Substitutions in a nanobody designed against a bacterial heme-binding protein

The target was a bacterial heme-binding protein, or possibly one domain of it: MTEKLSTEIVNGAIEYALTVTKIHYDNKPMSIAICDAQGFLLAFIRKEHVKLLTIELTQHKAYTSARMGCTTRDFLHRLQKENLEINFFADKKFTALPGGIPLINKHNQCIGAVAVGGISSEGDHQVAEMVATHILNSIKE

The starting nanobody (VHH), numbered sequentially along the chain, was: QVQLVESGGALVQPGGSLRLSCAASGFTYKITLARWYRQAPGKEREWVAGMIVEDGLTSYEDSVKGRFTISRDDARNTVYLQMNSLKPEDTAVYYCNVLSAESYWGQGTQVTVSS

Folding the sequences together gives this model.
């Protein structure tokens, strides 16, 4: 699993995220986190002037998506639909703020996650989703 | 044996036009970004234009907006930079860059804008 997210692929994904944000979101300050399937951080970068909240929050979005196997947007919808509180999941690193996307390969296996923070709920999710698609195009079999 | 081969660089008078080409071959993974950079003598390489291949959306450095256009021909696997209303300040070596899992650079093509 982790060999599919080589350092080169991870660096390319960061490059893709920064370029997409430049083009789609007027180069707005943001941060991006990429983690492996267990939620351990592979890379994190923050742009200048990103809000302090997003630094750890973006990493927690990636972590949550890897552990739950779903987007943090879907996790939020589940909590609301089922009347659950996030603390019921017994993990202090969990967040339900949109912007976390699991990396699900064609065999329905989670190989990691990517997350974006600092744009907006919709922007974070959209950029992270585009980055996830880019990563999956880099490892297709 | 990935290859990026730029062509089209030339000496041109101010106000003139050039079209740069970047032919890509030998790539295993999908090209997801196409970008042009330039480097003037004694200066750092700077971003000029970029395209997200998936949706075709483009963006340009402020000094070239309205004068330069990045495009791509999927069938020929070639990226272009149309440069109009050229100024002496545009004199530089122009580099093609693509992202395909990793980032790849061409060797550059010289554009000189001079009387």
């Amino acid at each position: 699993m982790t060999e599919k997210l080589s350092t080169e692929i991870v660096n390319g994904a960061i490059e893709y995220a920064l370029t997409v944000t430049k083009i789609h979101y007027d180069n707005k300050p943001m941060s991006i986190a990429i983690c492996d399937a267990q939620g351990f951080l592979l890379a994190f970068i923050r742009k200048e002037h990103v809000k302090l909240l997003t630094i750890e929050l973006t990493q927690h979005k990636a972590y949550t998506s890897a552990r739950m196997g779903c987007t943090t947007r879907d996790f939020l919808h589940r909590l609301q639909k089922e009347n659950l509180e996030i603390n019921f999941f017994a993990d202090k690193k969990f967040t339900a703020l949109p912007g976390g996307i699991p990396l699900i390969n064609k065999h329905n296996q989670c190989i990691g996650a990517v997350a974006v923070g600092g744009i907006s709920s919709e922007g974070d999710h959209q950029v992270a989703e585009m980055v996830a698609t880019h990563i999956l195009n880099s490892i297709k079999e | 044996q990935v290859q990026l081969v730029e062509s089209g660089g030339a000496l041109v008078q101010p106000g003139g036009s050039l079209r740069l080409s970047c032919a890509a071959s030998g790539f295993t993974y999908k090209i997801t970004l196409a970008r042009w950079y330039r480097q003037a003598p004694g200066k750092e390489r700077e971003w000029v234009a970029g395209m997200i291949v998936e949706d075709g959306l483009t963006s340009y450095e402020d000094s070239v907006k309205g004068r330069f256009t990045i495009s791509r021909d999927d069938a020929r696997n070639t990226v272009y930079l149309q440069m109009n209303s050229l100024k002496p300040e545009d004199t530089a070596v122009y580099y093609c860059n693509v992202l395909s899992a990793e980032s790849y650079w061409g060797q550059g093509t010289q554009v000189t804008v001079s009387s």

All structures and effects on binding described here were predicted by computation, and none was measured.

Trial 1 introduced T32N into CDR1 of the nanobody, where the threonine lay against target Y16 and H134 and formed a hydrogen bond with H134. The variant was predicted to bind more weakly than the starting design, which remained the parent sequence. N32 kept both contacts and the hydrogen bond, although elsewhere nanobody A101 lost contact with target S138. The local contacts therefore did not explain the result, which may have reflected a small shift in the overall fit.

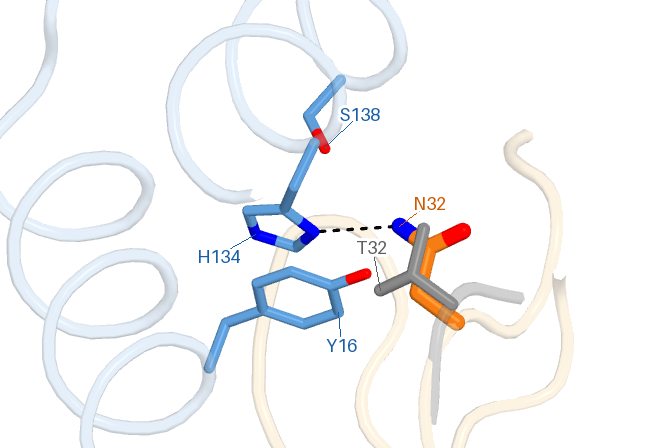
Nanobody substitution T32N, with the old side chain in gray, the new one in orange and target residues Y16, H134 and S138 in blue. These views use one predicted model apiece and draw its polar contacts as dashes; the description keeps to bonds found in a majority of the models.

Trial 2 made the substitution L99F in CDR3. The leucine rested on G12, Y16 and H134, all in target helices. By the model, the variant was far less likely to bind, and it was not kept. No reliable arrangement of the complex emerged, so the new contacts were unknown. The rigid phenylalanine ring may have been too large for the space between G12 and the two aromatic target residues.

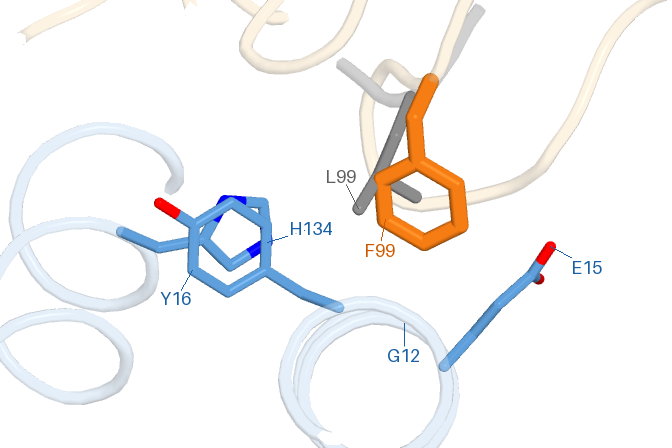
L99F in the nanobody, shown with target G12, E15, Y16 and H134.

In trial 3, L99N replaced the same leucine, beside target G12, Y16 and H134, with a polar residue of similar size. The calculation strongly disfavored it, and L99 stayed. Again the nanobody could not be placed on the target with confidence. An amide would be costly to bury without hydrogen-bond partners, and the two results together suggested that the site needed both the shape and the nonpolar character of leucine.

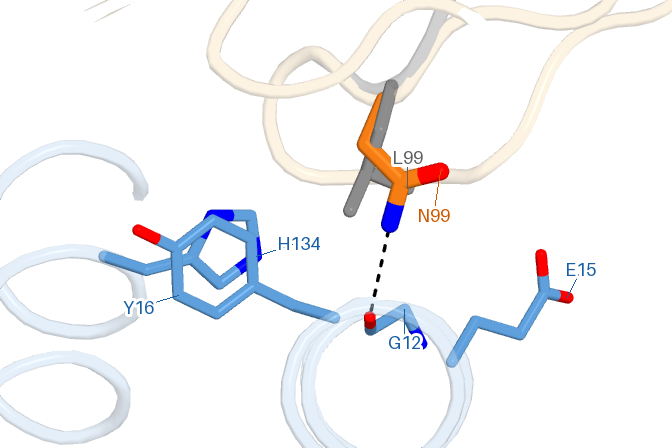
L99N in the nanobody, shown with target G12, E15, Y16 and H134.

Trial 4 tested A101V in CDR3, where the alanine touched target S138. This variant was predicted to bind more tightly and became the parent sequence. V101 retained the contact with S138 and also reached target E8 and I9. Its two additional methyl groups probably filled space that alanine had left open, bringing nonpolar surface against I9 and the aliphatic part of E8.

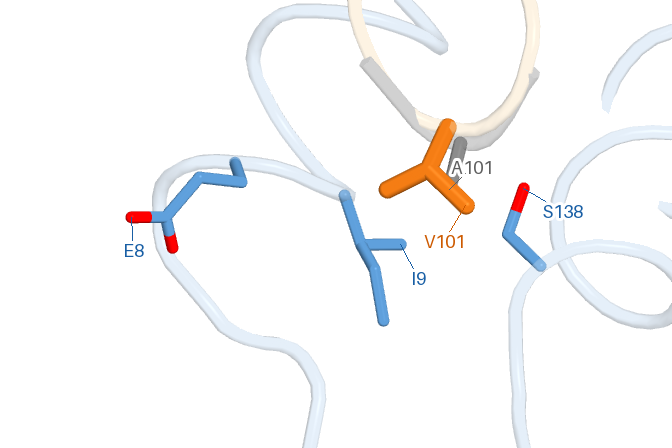
The nanobody substitution A101V alongside target E8, I9 and S138.

Trial 5 reversed a charge in CDR1 with R35D. The arginine lay against target E15, formed a salt bridge with it and donated a hydrogen bond to target T19. The substitution was expected to hurt greatly and was discarded. There was no dependable model of the complex to inspect. Aspartate was probably too short to replace either interaction, and its negative charge would be unwelcome near E15.

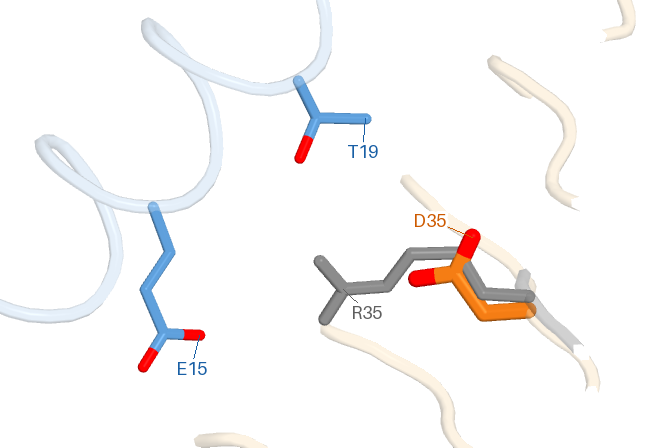
R35D in the nanobody, with target E15 and T19.

Trial 6 combined L33P, D55N and L99R. In the parent sequence, L33 of CDR1 contacted target Y16 and T19, D55 of CDR2 formed a hydrogen bond with target H24, and L99 sat against target G12, Y16 and H134. The combination was far less likely to bind, by the model, and none of it was carried forward. No binding mode could be assigned with confidence. L99R was a plausible cause, since it put a long, charged side chain at a position already sensitive to change, but proline could also have disturbed the backbone at position 33. The individual effects could not be separated.

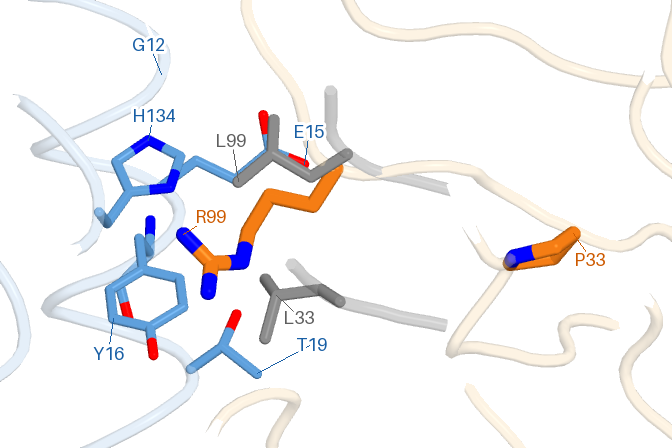
Nanobody substitutions L99R and L33P, laid onto the pose of the parent sequence, with target G12, E15, Y16, T19 and H134.

Trial 7 introduced Y29L in CDR1 together with I52M and L57I in CDR2. Nanobody Y29 touched target S138 and K140, I52 covered target V20, I23, H24 and M130, and L57 lay on target I23 and H24. Binding was predicted to be much weaker, so the parent sequence was unchanged. L29 kept only S138, M52 gained target Y16 but lost M130, and I57 had the same partners as leucine. Losing the aromatic ring and reshaping two side chains on one patch may together have loosened the fit, although no single substitution could be blamed.

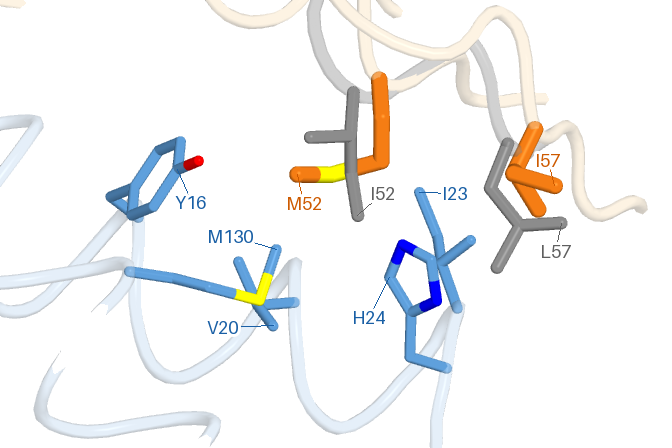
I52M and L57I in the nanobody, with target Y16, V20, I23, H24 and M130.

In trial 8, L33M exchanged the CDR1 leucine that contacted target Y16 and T19 for a longer, unbranched residue. The calculation disfavored the change, and leucine was retained. M33 kept both partners and added target E15, while nanobody I52 lost contact with target M130. The more flexible methionine may have fitted less snugly or nudged CDR2 aside, outweighing whatever the extra contact offered.

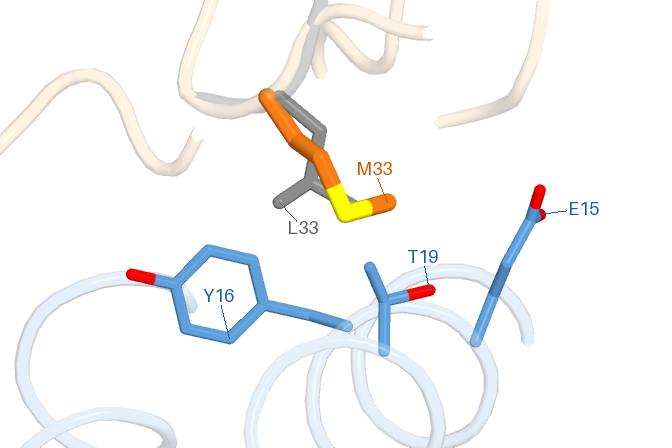
The nanobody substitution L33M beside target E15, Y16 and T19.

Trial 9 tested T58M at a CDR2 position that only grazed target I23. By the model, the variant was about as likely to bind as the parent sequence, which it did not replace. M58 likewise made only marginal contact with I23. The position appeared too peripheral for a larger nonpolar side chain to add useful packing.

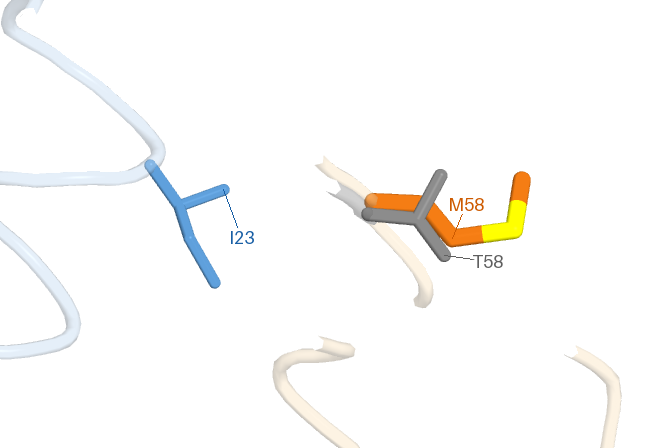
T58M in the nanobody, with target I23.

Trial 10 reversed a charge in CDR3 with E102R. In the parent sequence, this glutamate made only slight contact with target E8. The substitution was expected to help, and it joined A101V in the parent sequence. R102 lay against E8 and formed a salt bridge with it. The likely reason for the gain was that an acidic residue near another acid had given way to a longer side chain of complementary charge.

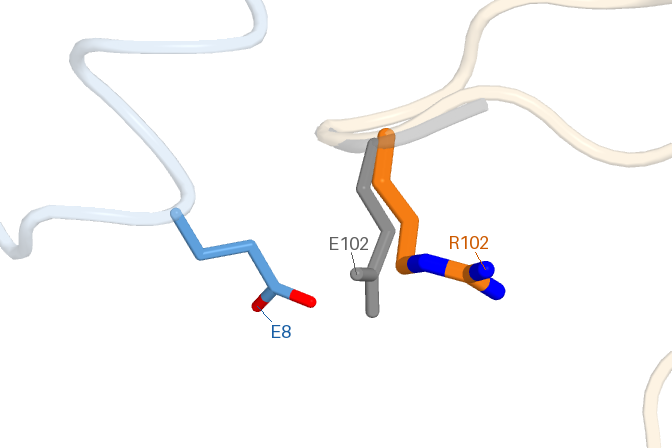
The nanobody substitution E102R next to target E8.

Trial 11 made the substitution Y29H in CDR1, where the tyrosine now contacted S138, I139 and K140 near the end of the target chain. Predicted binding was essentially unchanged, and Y29 was kept. H29 touched only S138 but also formed a hydrogen bond with its backbone. The new polar interaction may have compensated for the lost packing.

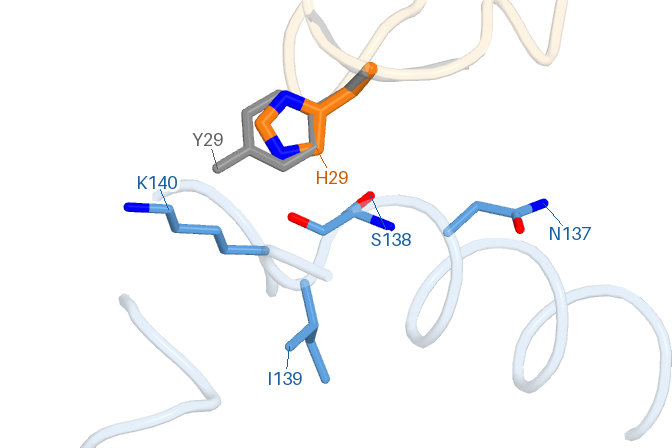
Y29H in the nanobody, with target N137, S138, I139 and K140.

In trial 12, I52S placed a small polar residue in CDR2, where isoleucine contacted target V20, I23, H24 and M130. The variant was predicted to bind more weakly and was set aside. S52 merely brushed target Y16, V20, I23 and H24. Serine presumably had too little nonpolar surface to cover this largely hydrophobic patch.

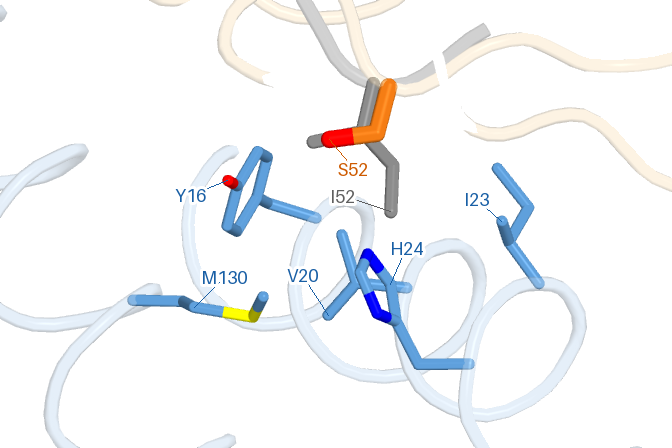
The nanobody substitution I52S with target Y16, V20, I23, H24 and M130.

Trial 13 replaced the same isoleucine, over target V20, I23, H24 and M130, with a bulky aromatic residue through I52W. The calculation disfavored this heavily, and the parent sequence stood. No trustworthy structure of the complex was obtained. The indole ring probably could not fit against the target helices, which suggested that the position had a size limit as well as a preference for nonpolar residues.

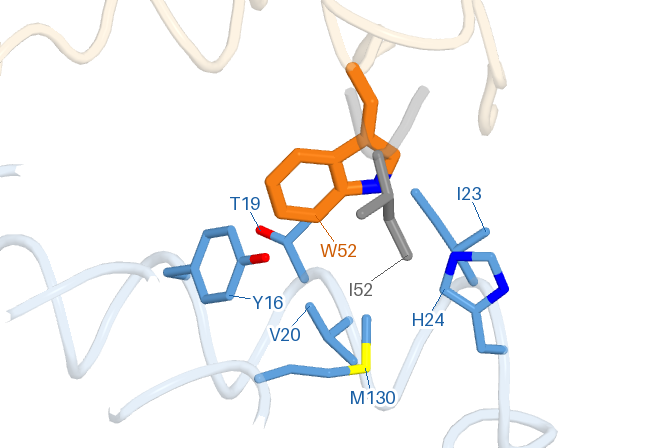
I52W in the nanobody, with target Y16, T19, V20, I23, H24 and M130.

Trial 14 tested L57K in CDR2, where the leucine rested on target I23 and H24. The substitution was expected neither to help nor to hurt appreciably, and the parent sequence stayed as it was. K57 contacted the same two residues. Its methylene groups could plausibly stand in for leucine while the charged tip remained in solvent.

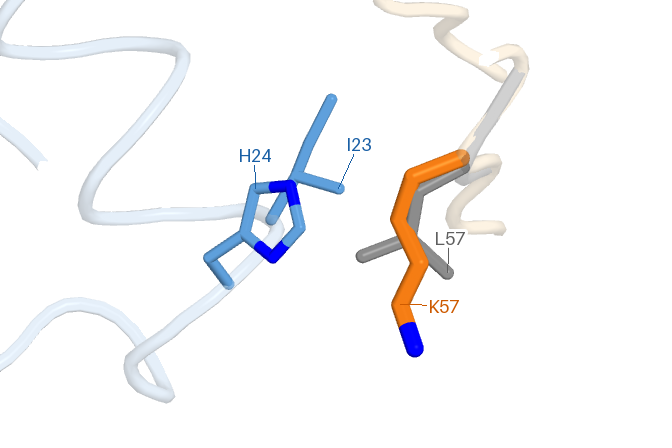
The nanobody substitution L57K beside target I23 and H24.

Trial 15 combined I52V, E54I and L57K, all in CDR2. Nanobody I52 contacted target V20, I23, H24 and M130, E54 lay at the fringe of target Y16, M130 and T133, and L57 touched target I23 and H24. The calculation favored this variant, which became the parent sequence. V52 kept V20 and I23 but lost H24 and M130, I54 remained at the fringe of the same residues, and K57 retained both partners. Elsewhere, nanobody Y29 lost contact with target I139. These contacts did not explain the gain. L57K alone had been neutral, which pointed toward I52V, E54I or an interplay among the three, but neither of those two was tested separately.

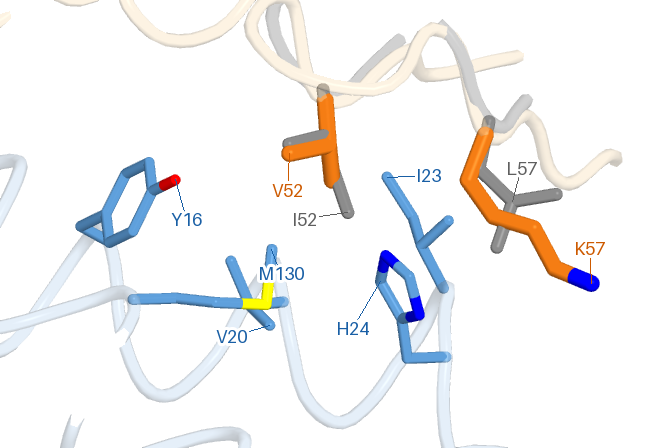
I52V and L57K in the nanobody, with target Y16, V20, I23, H24 and M130.

The best design overall carried I52V, E54I, L57K, A101V and E102R. By the model, it was far more likely to bind than the starting nanobody, and its interface was predicted with confidence. Its sequence was: QVQLVESGGALVQPGGSLRLSCAASGFTYKITLARWYRQAPGKEREWVAGMVVIDGKTSYEDSVKGRFTISRDDARNTVYLQMNSLKPEDTAVYYCNVLSVRSYWGQGTQVTVSS

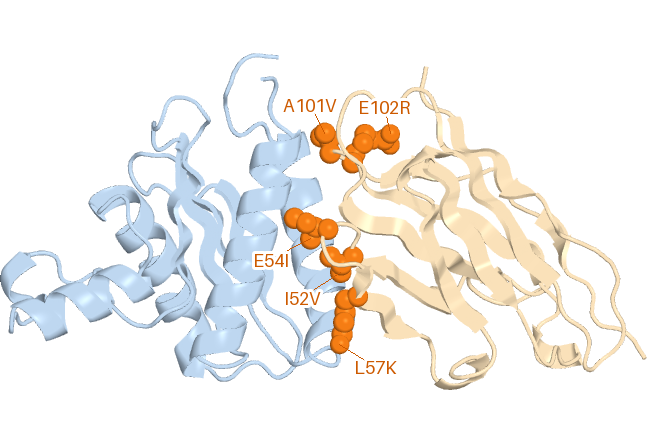
The whole final complex, with the target in pale blue, the nanobody in pale orange and the side chains that differ from the start as orange spheres.

Taken together, the predictions favored moderately sized aliphatic side chains against the target helices. Nanobody L99 on target Y16 and H134 was preferred to both an aromatic and a polar replacement, and L33 on target Y16 and T19 was preferred to methionine. Position 52 suited a branched residue, isoleucine or valine, over target V20 and I23. At position 101, valine was favored over alanine and spanned target E8, I9 and S138.

The predictions also favored arginine opposite the target's acidic residues. Nanobody R35 paired with target E15, and R102 lay against target E8, although that second salt bridge was absent from the final model. Threonine was preferred to asparagine at position 32, beside target Y16 and H134. Nanobody K30, W47, D55 and S59 contacted target N137, K22, H24 and I23, respectively, in both the starting and final designs, but their individual contributions were untested. There was more latitude at nanobody positions 29, 57 and 58, which tolerated histidine, lysine and methionine, respectively. By the calculation, the things to avoid were bulky aromatic or small polar residues at nanobody positions 52 and 99, and acidic side chains facing target E8 or E15.